The target is the contact-dependent growth inhibition system immunity protein from Nocardia.

Target sequence: MTLEDLDGRWPDPGPDATRLVRTVHRLRRKPLASLGTEDLRVLMAQQVGIQFVLPTVIDKLRSTPLASGDFYPGDLLIATLRAMGPNFSAEQRSELRSIVEWVRSHDYDNAPSELWPLVATL

Starting nanobody (VHH), numbered sequentially along the chain: QVQLQESGGGLVQAGGSLRLSCTTSGFTSSIFIMSWFRQAPGEEREFVGRINTDTGITRYADSVKGRFTISRDNAKNTFYLQMNSLKTEDTAVYYCAAKPDGEIEGYWGQGTQVTVSS

Computed backbone of the complex, before any changes:
Amino acid sequence: MTLEDLDGRWPDPGPDATRLVRTVHRLRRKPLASLGTEDLRVLMAQQVGIQFVLPTVIDKLRSTPLASGDFYPGDLLIATLRAMGPNFSAEQRSELRSIVEWVRSHDYDNAPSELWPLVATL
Amino acid sequence: QVQLQESGGGLVQAGGSLRLSCTTSGFTSSIFIMSWFRQAPGEEREFVGRINTDTGITRYADSVKGRFTISRDNAKNTFYLQMNSLKTEDTAVYYCAAKPDGEIEGYWGQGTQVTVSS
Repeated sequence: MTLEDLDGRWPDPGPDATRLVRTVHRLRRKPLASLGTEDLRVLMAQQVGIQFVLPTVIDKLRSTPLASGDFYPGDLLIATLRAMGPNFSAEQRSELRSIVEWVRSHDYDNAPSELWPLVATL
Repeated sequence: QVQLQESGGGLVQAGGSLRLSCTTSGFTSSIFIMSWFRQAPGEEREFVGRINTDTGITRYADSVKGRFTISRDNAKNTFYLQMNSLKTEDTAVYYCAAKPDGEIEGYWGQGTQVTVSS
């Protein structure tokens, strides 16, 4: 089951599509179960298919709060918090708050410094 | 065309030092984050450290803190990983990864082998 299956087909990207556009189209055709941390980070940053991938993102963050895509430990968590808005359920927001509190209490020194200003504005 | 090329790897005895270079070219915007990762055979890729190029702030994995230092030379479009007090567990292929400003995706180098013998 892919985002294309859940959220409909998009026209194929044109010859002038950027690398990012091509990546997002490819990720929409990838099985949800096979999306890695970097794949999820890109989808969250682009706000593509959030309602469908967010349960997977939260499950990954629950087990590995500082999961790393291509940049640094915690880059998925940061992308997820930046994407957070009215379309996140109260339960999802509560789970993300619990994950952040765990990081603060148990792994503060390993957390990216960008996390704490971001959390302060939530 | 964007390119990153690592160099400076090699064989060194435990306790020794190496300096890796990551030379960048072809970027249309400035690099915002430069990270170093390493991967030993049969293991997952491990974060080593990063530098935020705007602030100069560096961060390191616990396993290398105090031994490894990231620096840059803007005039040469080169980032460095100075590795001191090397241990056999530091043996891996080392990769640099760049995140250009304003881009969601990054770019990877091809890697350079570091082997630390006892």

All structures and effects reported here are computed predictions, not measurements.

The first variant carries Pro100Leu in CDR3 and, in comparison to the starting design, shows a predicted gain in affinity for the target. Neither proline nor leucine makes a lasting contact from this position, although binder Lys65 gains a hydrogen bond to target Asn110 elsewhere. Removing the rigid proline may let the loop settle more favorably, but the local contacts do not explain the gain. Leu100 is kept, and this variant becomes the running best.

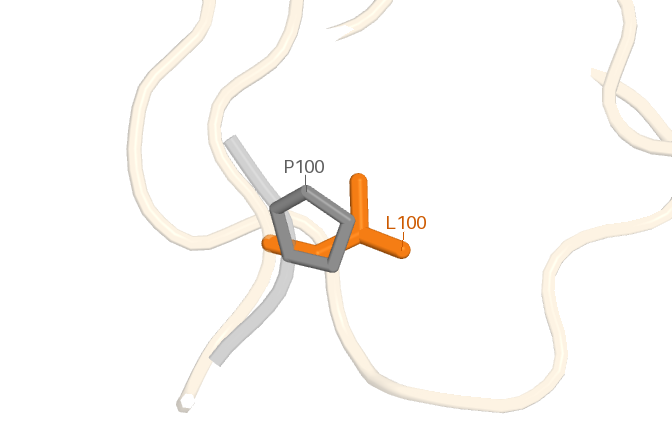
Pro100Leu is shown with the old side chain in gray and the new in orange; target residues, blue in close-ups, are too distant to appear here. Dashes in these pictures mark polar contacts in a single prediction; the text follows the consensus of the predictions, so the two can differ.

The Arg50Lys variant, altered in CDR2, is expected to bind far more weakly than the running best. Arg50 lies against target Tyr72 and forms a salt bridge with target Glu114, whereas the lysine variant cannot be placed reliably on the target. Since the positive charge is preserved, the position probably depends on the longer reach of arginine or on its flat guanidinium group, which suits an aromatic neighbor. Arg50 stays.

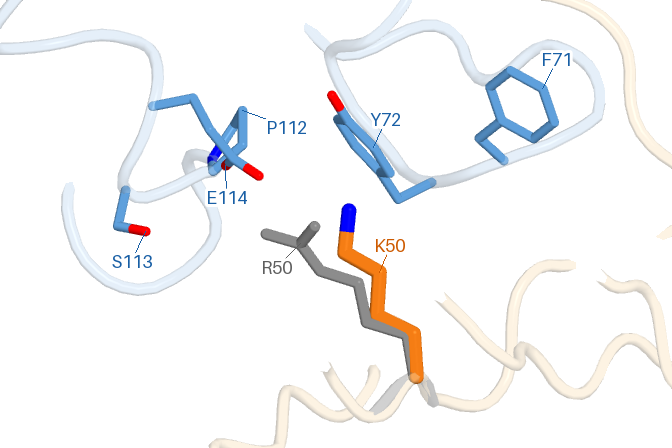
Arg50Lys is overlaid on the earlier pose, near target Phe71, Tyr72 and Glu114.

With Met34Val in CDR1 and Thr55Asp in CDR2 installed, the nanobody is predicted to be a superior binder. Neither position engages the target consistently before or after, and the salt bridge from binder Arg45 to target Asp70 disappears. The contacts therefore do not account for the improvement, and neither swap can be credited alone. Both are carried forward.

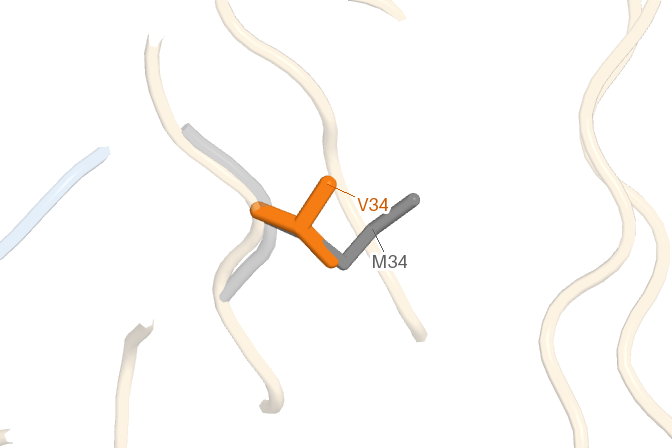
Met34Val is shown, with no target residue near enough to be drawn.

In comparison to the running best, the binder carrying Arg59Trp in CDR2 shows essentially no change in predicted affinity. Arg59 donates a hydrogen bond to the backbone of target Ala111, while tryptophan only grazes target Ala111 and Ser113. Elsewhere, binder Arg45 regains its salt bridge with target Asp70. The bond from position 59 may contribute little, or its loss may be offset. The swap is not kept.

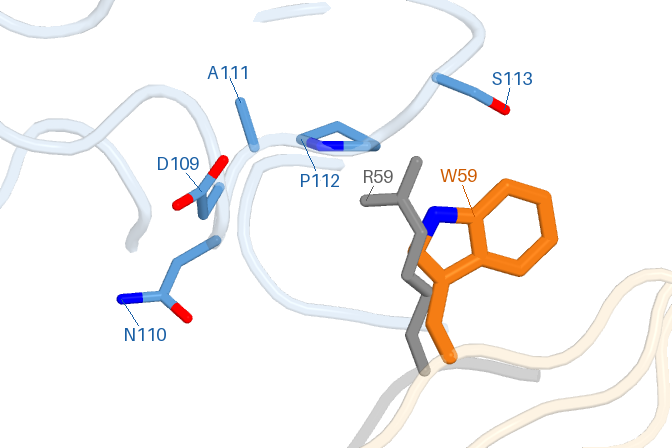
Arg59Trp is shown beside the target segment from Asp109 to Ser113.

The variant combining Lys99Glu and Glu105Lys in CDR3 is expected to show much weaker binding than the running best. Before the swaps, Lys99 rests on target Phe71. Glu105 sits against target Arg19, Leu20 and Thr23, forming a salt bridge with the arginine and hydrogen bonds to the leucine backbone and the threonine. Afterward, no dependable complex emerges. A lysine facing target Arg19 is plausibly repelled, but the two charge reversals cannot be separated, and both are dropped.

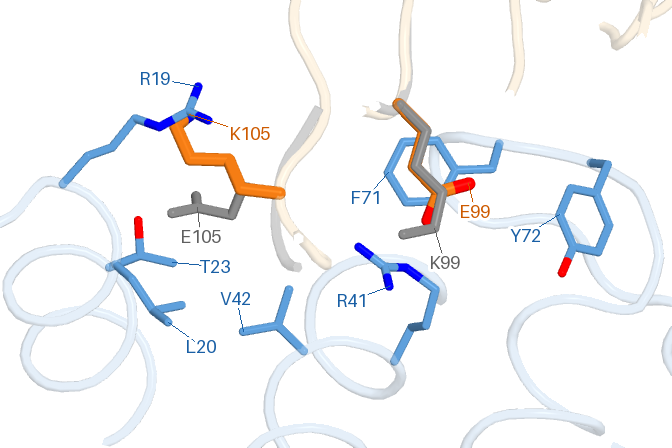
Lys99Glu and Glu105Lys are overlaid on the earlier pose, with target Arg19, Leu20, Thr23 and Phe71.

With Gly106Gln installed in CDR3, the nanobody is modelled as a far inferior binder. The backbone of Gly106 forms a hydrogen bond with target Arg19, and with glutamine the binding mode becomes uncertain. Glycine takes up little room and adopts backbone angles that are costly for other residues, and either property may be needed to make this bond. The running best is unchanged.

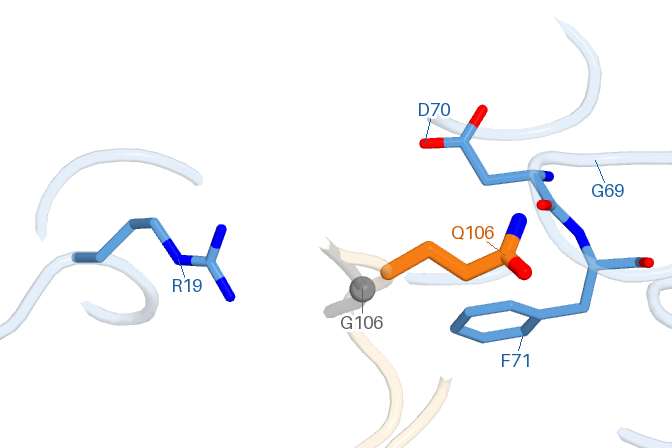
Gly106Gln is overlaid on the earlier pose, near target Arg19, Gly69, Asp70 and Phe71.

Relative to the running best, the binder carrying Gly106Asp at the same position shows a large loss of computed affinity. Aspartate could in principle pair with target Arg19, the partner of the glycine backbone, yet the variant finds no convincing position on the target. The similar results for a neutral and an acidic side chain suggest that space or loop geometry matters more here than charge. Gly106 is retained.

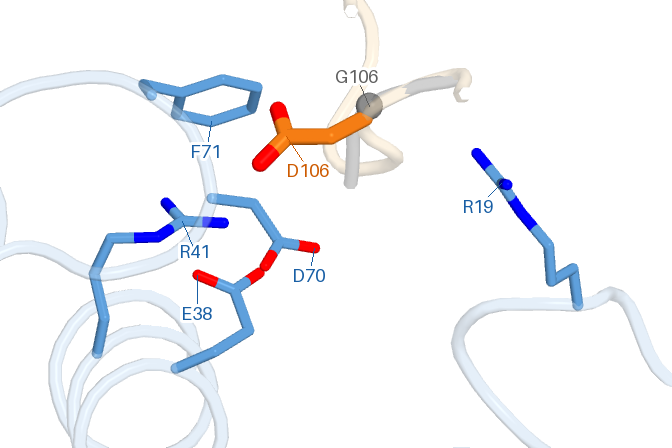
Gly106Asp is overlaid on the earlier pose, among target Arg19, Glu38, Arg41, Asp70 and Phe71.

The variant with Ser35Gly in CDR1 and Tyr107Asn in CDR3 is predicted to bind far more weakly than the running best. Ser35 normally forms a hydrogen bond with the backbone of target Phe71, and Tyr107 lies along target Arg19. The new complex is too uncertain for contacts to be assigned. Glycine lacks the hydroxyl and asparagine lacks the broad ring, so either swap or both could be responsible. Neither is kept.

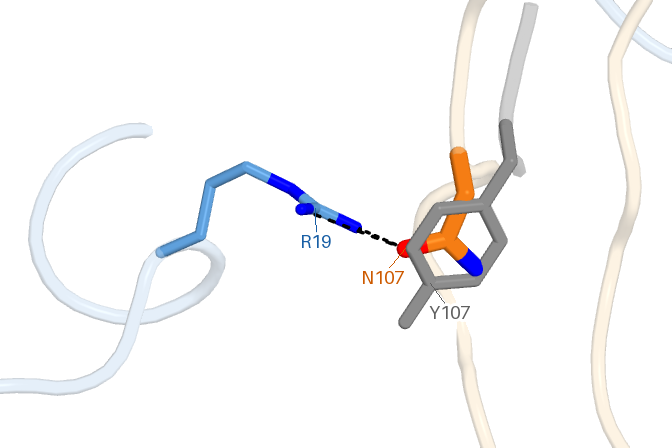
Tyr107Asn is shown next to target Arg19.

With Lys99Tyr and Ile104Asp installed in CDR3, the nanobody is expected to be a much poorer binder. In the running best, Lys99 contacts target Phe71, while Ile104 covers a hydrophobic patch of target Leu20, Val42 and Ala45 and bonds through its backbone to target Arg41. The variant has no well-defined placement. Burying a carboxylate in that patch would probably be costly, although the bulky tyrosine may also contribute. Both swaps are discarded.

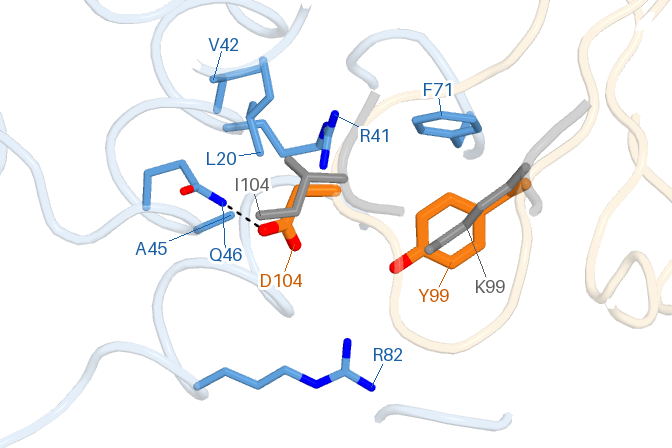
Lys99Tyr and Ile104Asp are shown with target Leu20, Arg41, Val42, Ala45 and Phe71.

In comparison to the running best, the binder carrying Ile104Ser alone shows a large predicted loss of affinity. Where isoleucine meets target Leu20, Val42 and Ala45, serine offers only a short polar group, and the complex is no longer modelled reliably. The backbone atoms that bond to target Arg41 are still available, so the result points to the nonpolar side chain as the important feature. Ile104 stays.

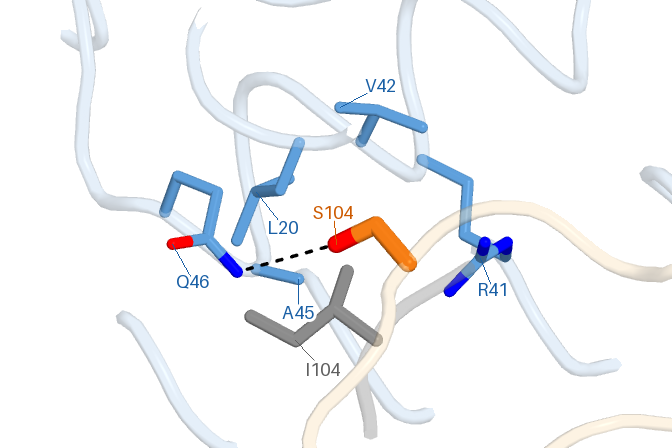
Ile104Ser is shown facing target Leu20, Arg41, Val42, Ala45 and Gln46.

The variant pairing Ser35Thr in CDR1 with Ile104Thr in CDR3 is expected to show far weaker binding than the running best. Its placement is doubtful, so neither the bond from Ser35 to the target Phe71 backbone nor the hydrophobic contacts of Ile104 can be followed. Threonine keeps the hydroxyl at position 35 but adds a methyl group, and it keeps the branching at 104 but is smaller and more polar. Either change could disturb a close fit, and neither is adopted.

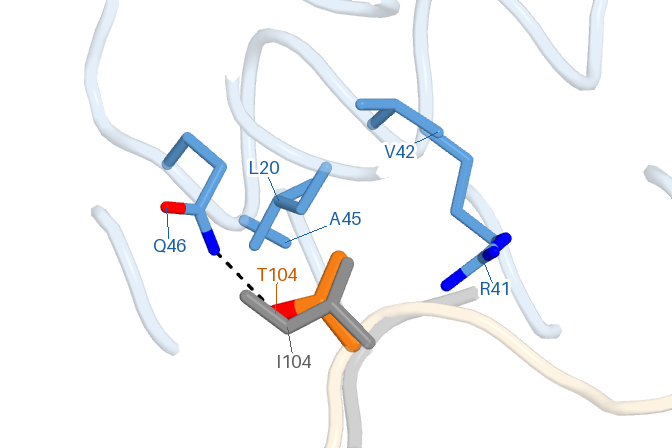
Ile104Thr is shown beside target Leu20, Arg41, Val42, Ala45 and Gln46.

With Glu105Phe installed in CDR3, the nanobody is predicted to be a far inferior binder. Phenylalanine still touches target Arg19, Leu20 and Thr23 and also reaches target Val42, but it gives up the salt bridge and hydrogen bonds of glutamate. Its neighbors are affected too: binder Ile104 loses target Ala45, and binder Gly106 and Tyr107 lose their contacts with target Arg19. The ring appears too bulky to fit without displacing the loop, and the swap is dropped.

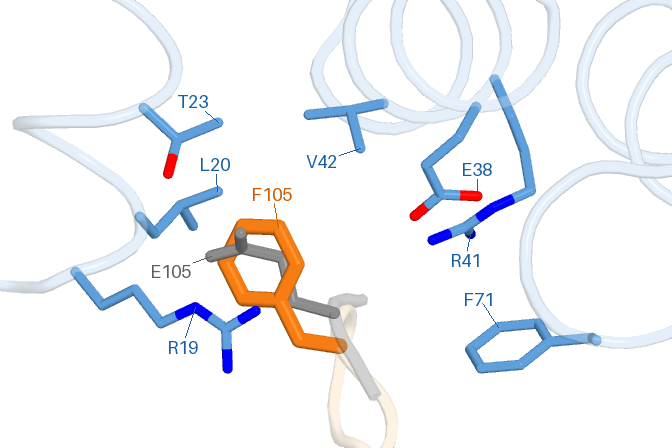
Glu105Phe is shown among target Arg19, Leu20, Thr23 and Val42.

Compared with the running best, the binder carrying Glu105Leu shows a gain in predicted affinity. Leucine also gives up the polar bonds of glutamate and contacts target Arg19, Leu20, Thr23 and Val42. Here, however, the neighboring contacts survive, and binder Tyr107 gains a hydrogen bond to target Arg19. A nonpolar side chain of moderate size apparently fills this site well enough to outweigh the salt bridge, without the crowding suggested for phenylalanine. Leu105 joins the running best.

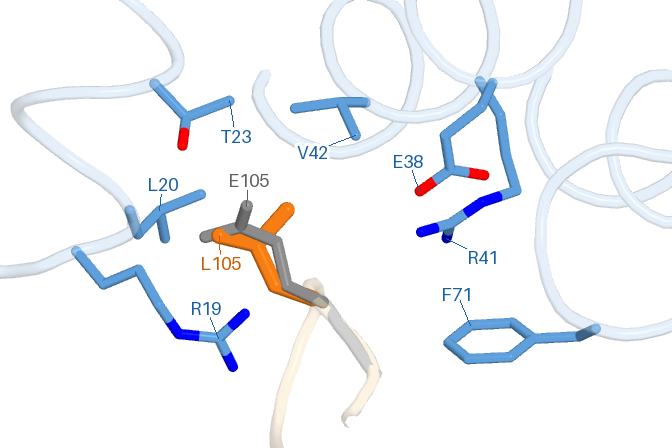
Glu105Leu is shown among target Arg19, Leu20, Thr23 and Val42.

The Leu105Ser variant is expected to bind much more weakly than this running best. Leucine spans target Arg19, Leu20, Thr23 and Val42, whereas serine leaves the binder without a trustworthy docking position. Serine is probably too short to supply either the packing of leucine or the polar bonds of the longer glutamate. Leu105 stays.

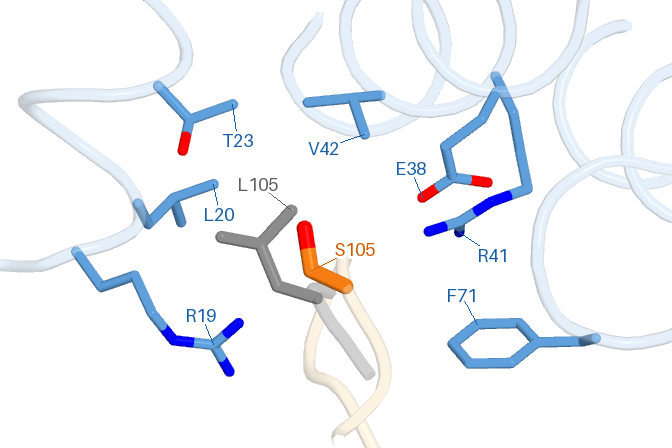
Leu105Ser is overlaid on the earlier pose, near target Arg19, Leu20, Thr23 and Val42.

With Leu105Tyr installed, the nanobody is computed to be a far inferior binder. No reliable arrangement replaces the contacts of leucine with target Arg19, Leu20, Thr23 and Val42. Together with the phenylalanine result, this suggests that the site accommodates an aromatic ring poorly, and the hydroxyl of tyrosine would need further room and a bonding partner. The swap is not kept.

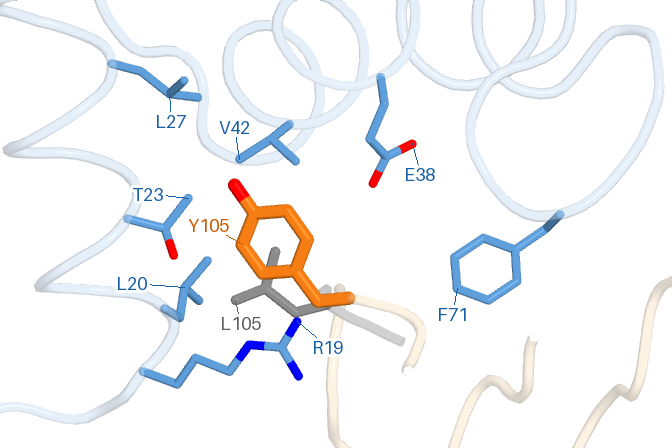
Leu105Tyr is shown with target Arg19, Leu20, Thr23, Leu27 and Val42.

In comparison to the running best, the binder carrying Leu105Asn and Tyr107Lys in CDR3 shows a large loss of modelled affinity. Leu105 supplies nonpolar packing, and Tyr107 both leans on target Arg19 and forms a hydrogen bond with it; the variant yields no credible complex. Asparagine is close to leucine in size but polar, and lysine brings a positive charge near the target arginine. Either could be unfavorable, and both are discarded.

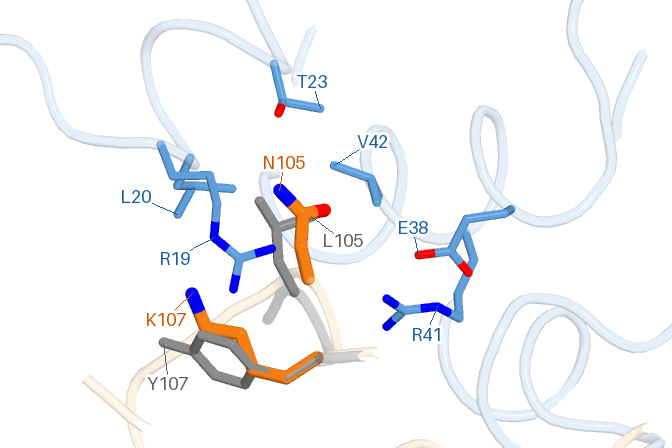
Leu105Asn and Tyr107Lys are overlaid on the earlier pose, near target Arg19, Leu20, Thr23 and Val42.

The Tyr107Trp variant is expected to show binding on par with the running best. Tryptophan maintains the packing against target Arg19 but not the hydrogen bond, and binder Arg59 loses its bond to the backbone of target Asp109. An aromatic face beside the arginine thus seems to matter more than the hydroxyl. This fits the asparagine and lysine results at position 107, although each came with a second swap. Tyr107 is retained.

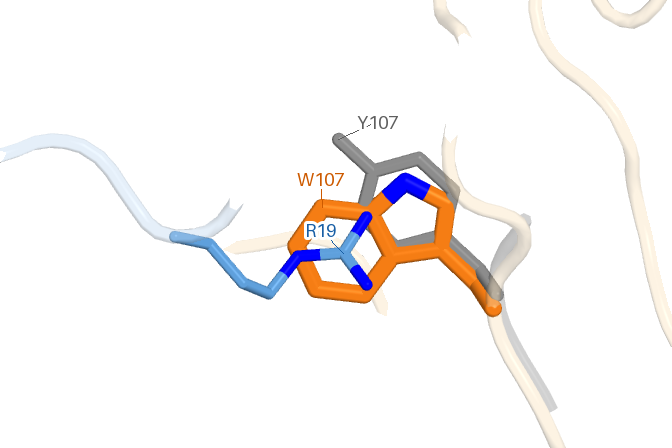
Tyr107Trp is shown next to target Arg19.

With Arg59Lys installed in CDR2, the nanobody is predicted to be a roughly equivalent binder. Lysine, also a long hydrogen bond donor, reproduces the bonds of arginine to the backbone of target Asp109 and Ala111. Since tryptophan is tolerated as well, this position appears permissive, unlike position 50, where the same arginine-to-lysine swap is very costly. Arg59 stays.

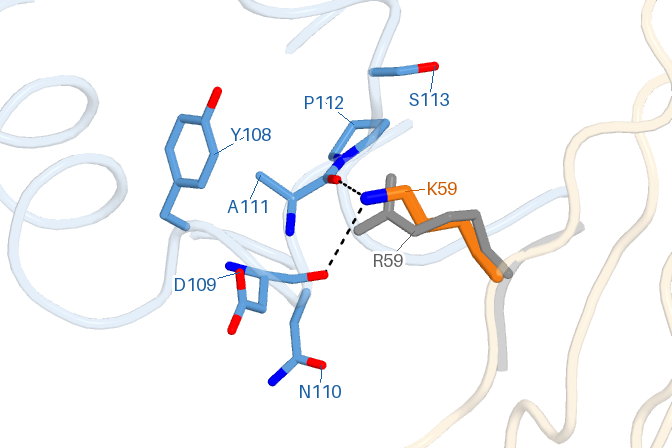
Arg59Lys is shown beside the target segment from Tyr108 to Ser113.

The best design overall carries Met34Val, Thr55Asp, Pro100Leu and Glu105Leu. It is predicted to bind far better than the starting nanobody, and its interface is modelled with confidence.

Final sequence: QVQLQESGGGLVQAGGSLRLSCTTSGFTSSIFIVSWFRQAPGEEREFVGRINTDDGITRYADSVKGRFTISRDNAKNTFYLQMNSLKTEDTAVYYCAAKLDGEILGYWGQGTQVTVSS

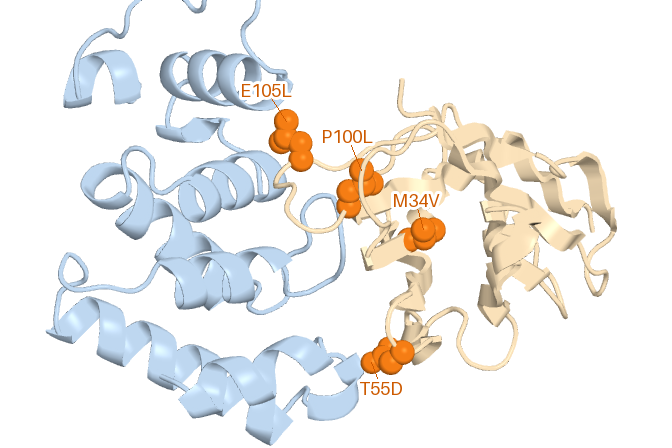
The final complex is shown with the target in pale blue, the binder in pale orange and the side chains that differ from the start as orange spheres.

The predictions favor a binder whose CDR3 fits closely against the target helices bearing Arg19, Leu20, Thr23, Val42 and Ala45. In the binder, that means hydrophobic isoleucine at 104, medium-sized leucine in preference to glutamate at 105, glycine at 106, and tyrosine or tryptophan at 107.

The target loop from Asp70 to Pro73 forms the other main contact area. Here the predictions favor binder Arg50, which reaches both target Tyr72 and Glu114. Binder Ser35 and Lys99 meet target Phe71 and are reasonable to preserve, although they are varied only in pairs. Binder Ile33 and the framework residues Phe37, Arg45, Phe47 and Trp108 also contact this loop but are untested. Binder position 59 accepts varied side chains, while Leu100 and the pair Val34 and Asp55 are favored without steady target contact.

The predictions disfavor lysine at binder position 50, a small polar residue at 104 or 105, an aromatic ring at 105, and glutamine or aspartate in place of Gly106. Reversing the charges at 99 and 105 together is also disfavored.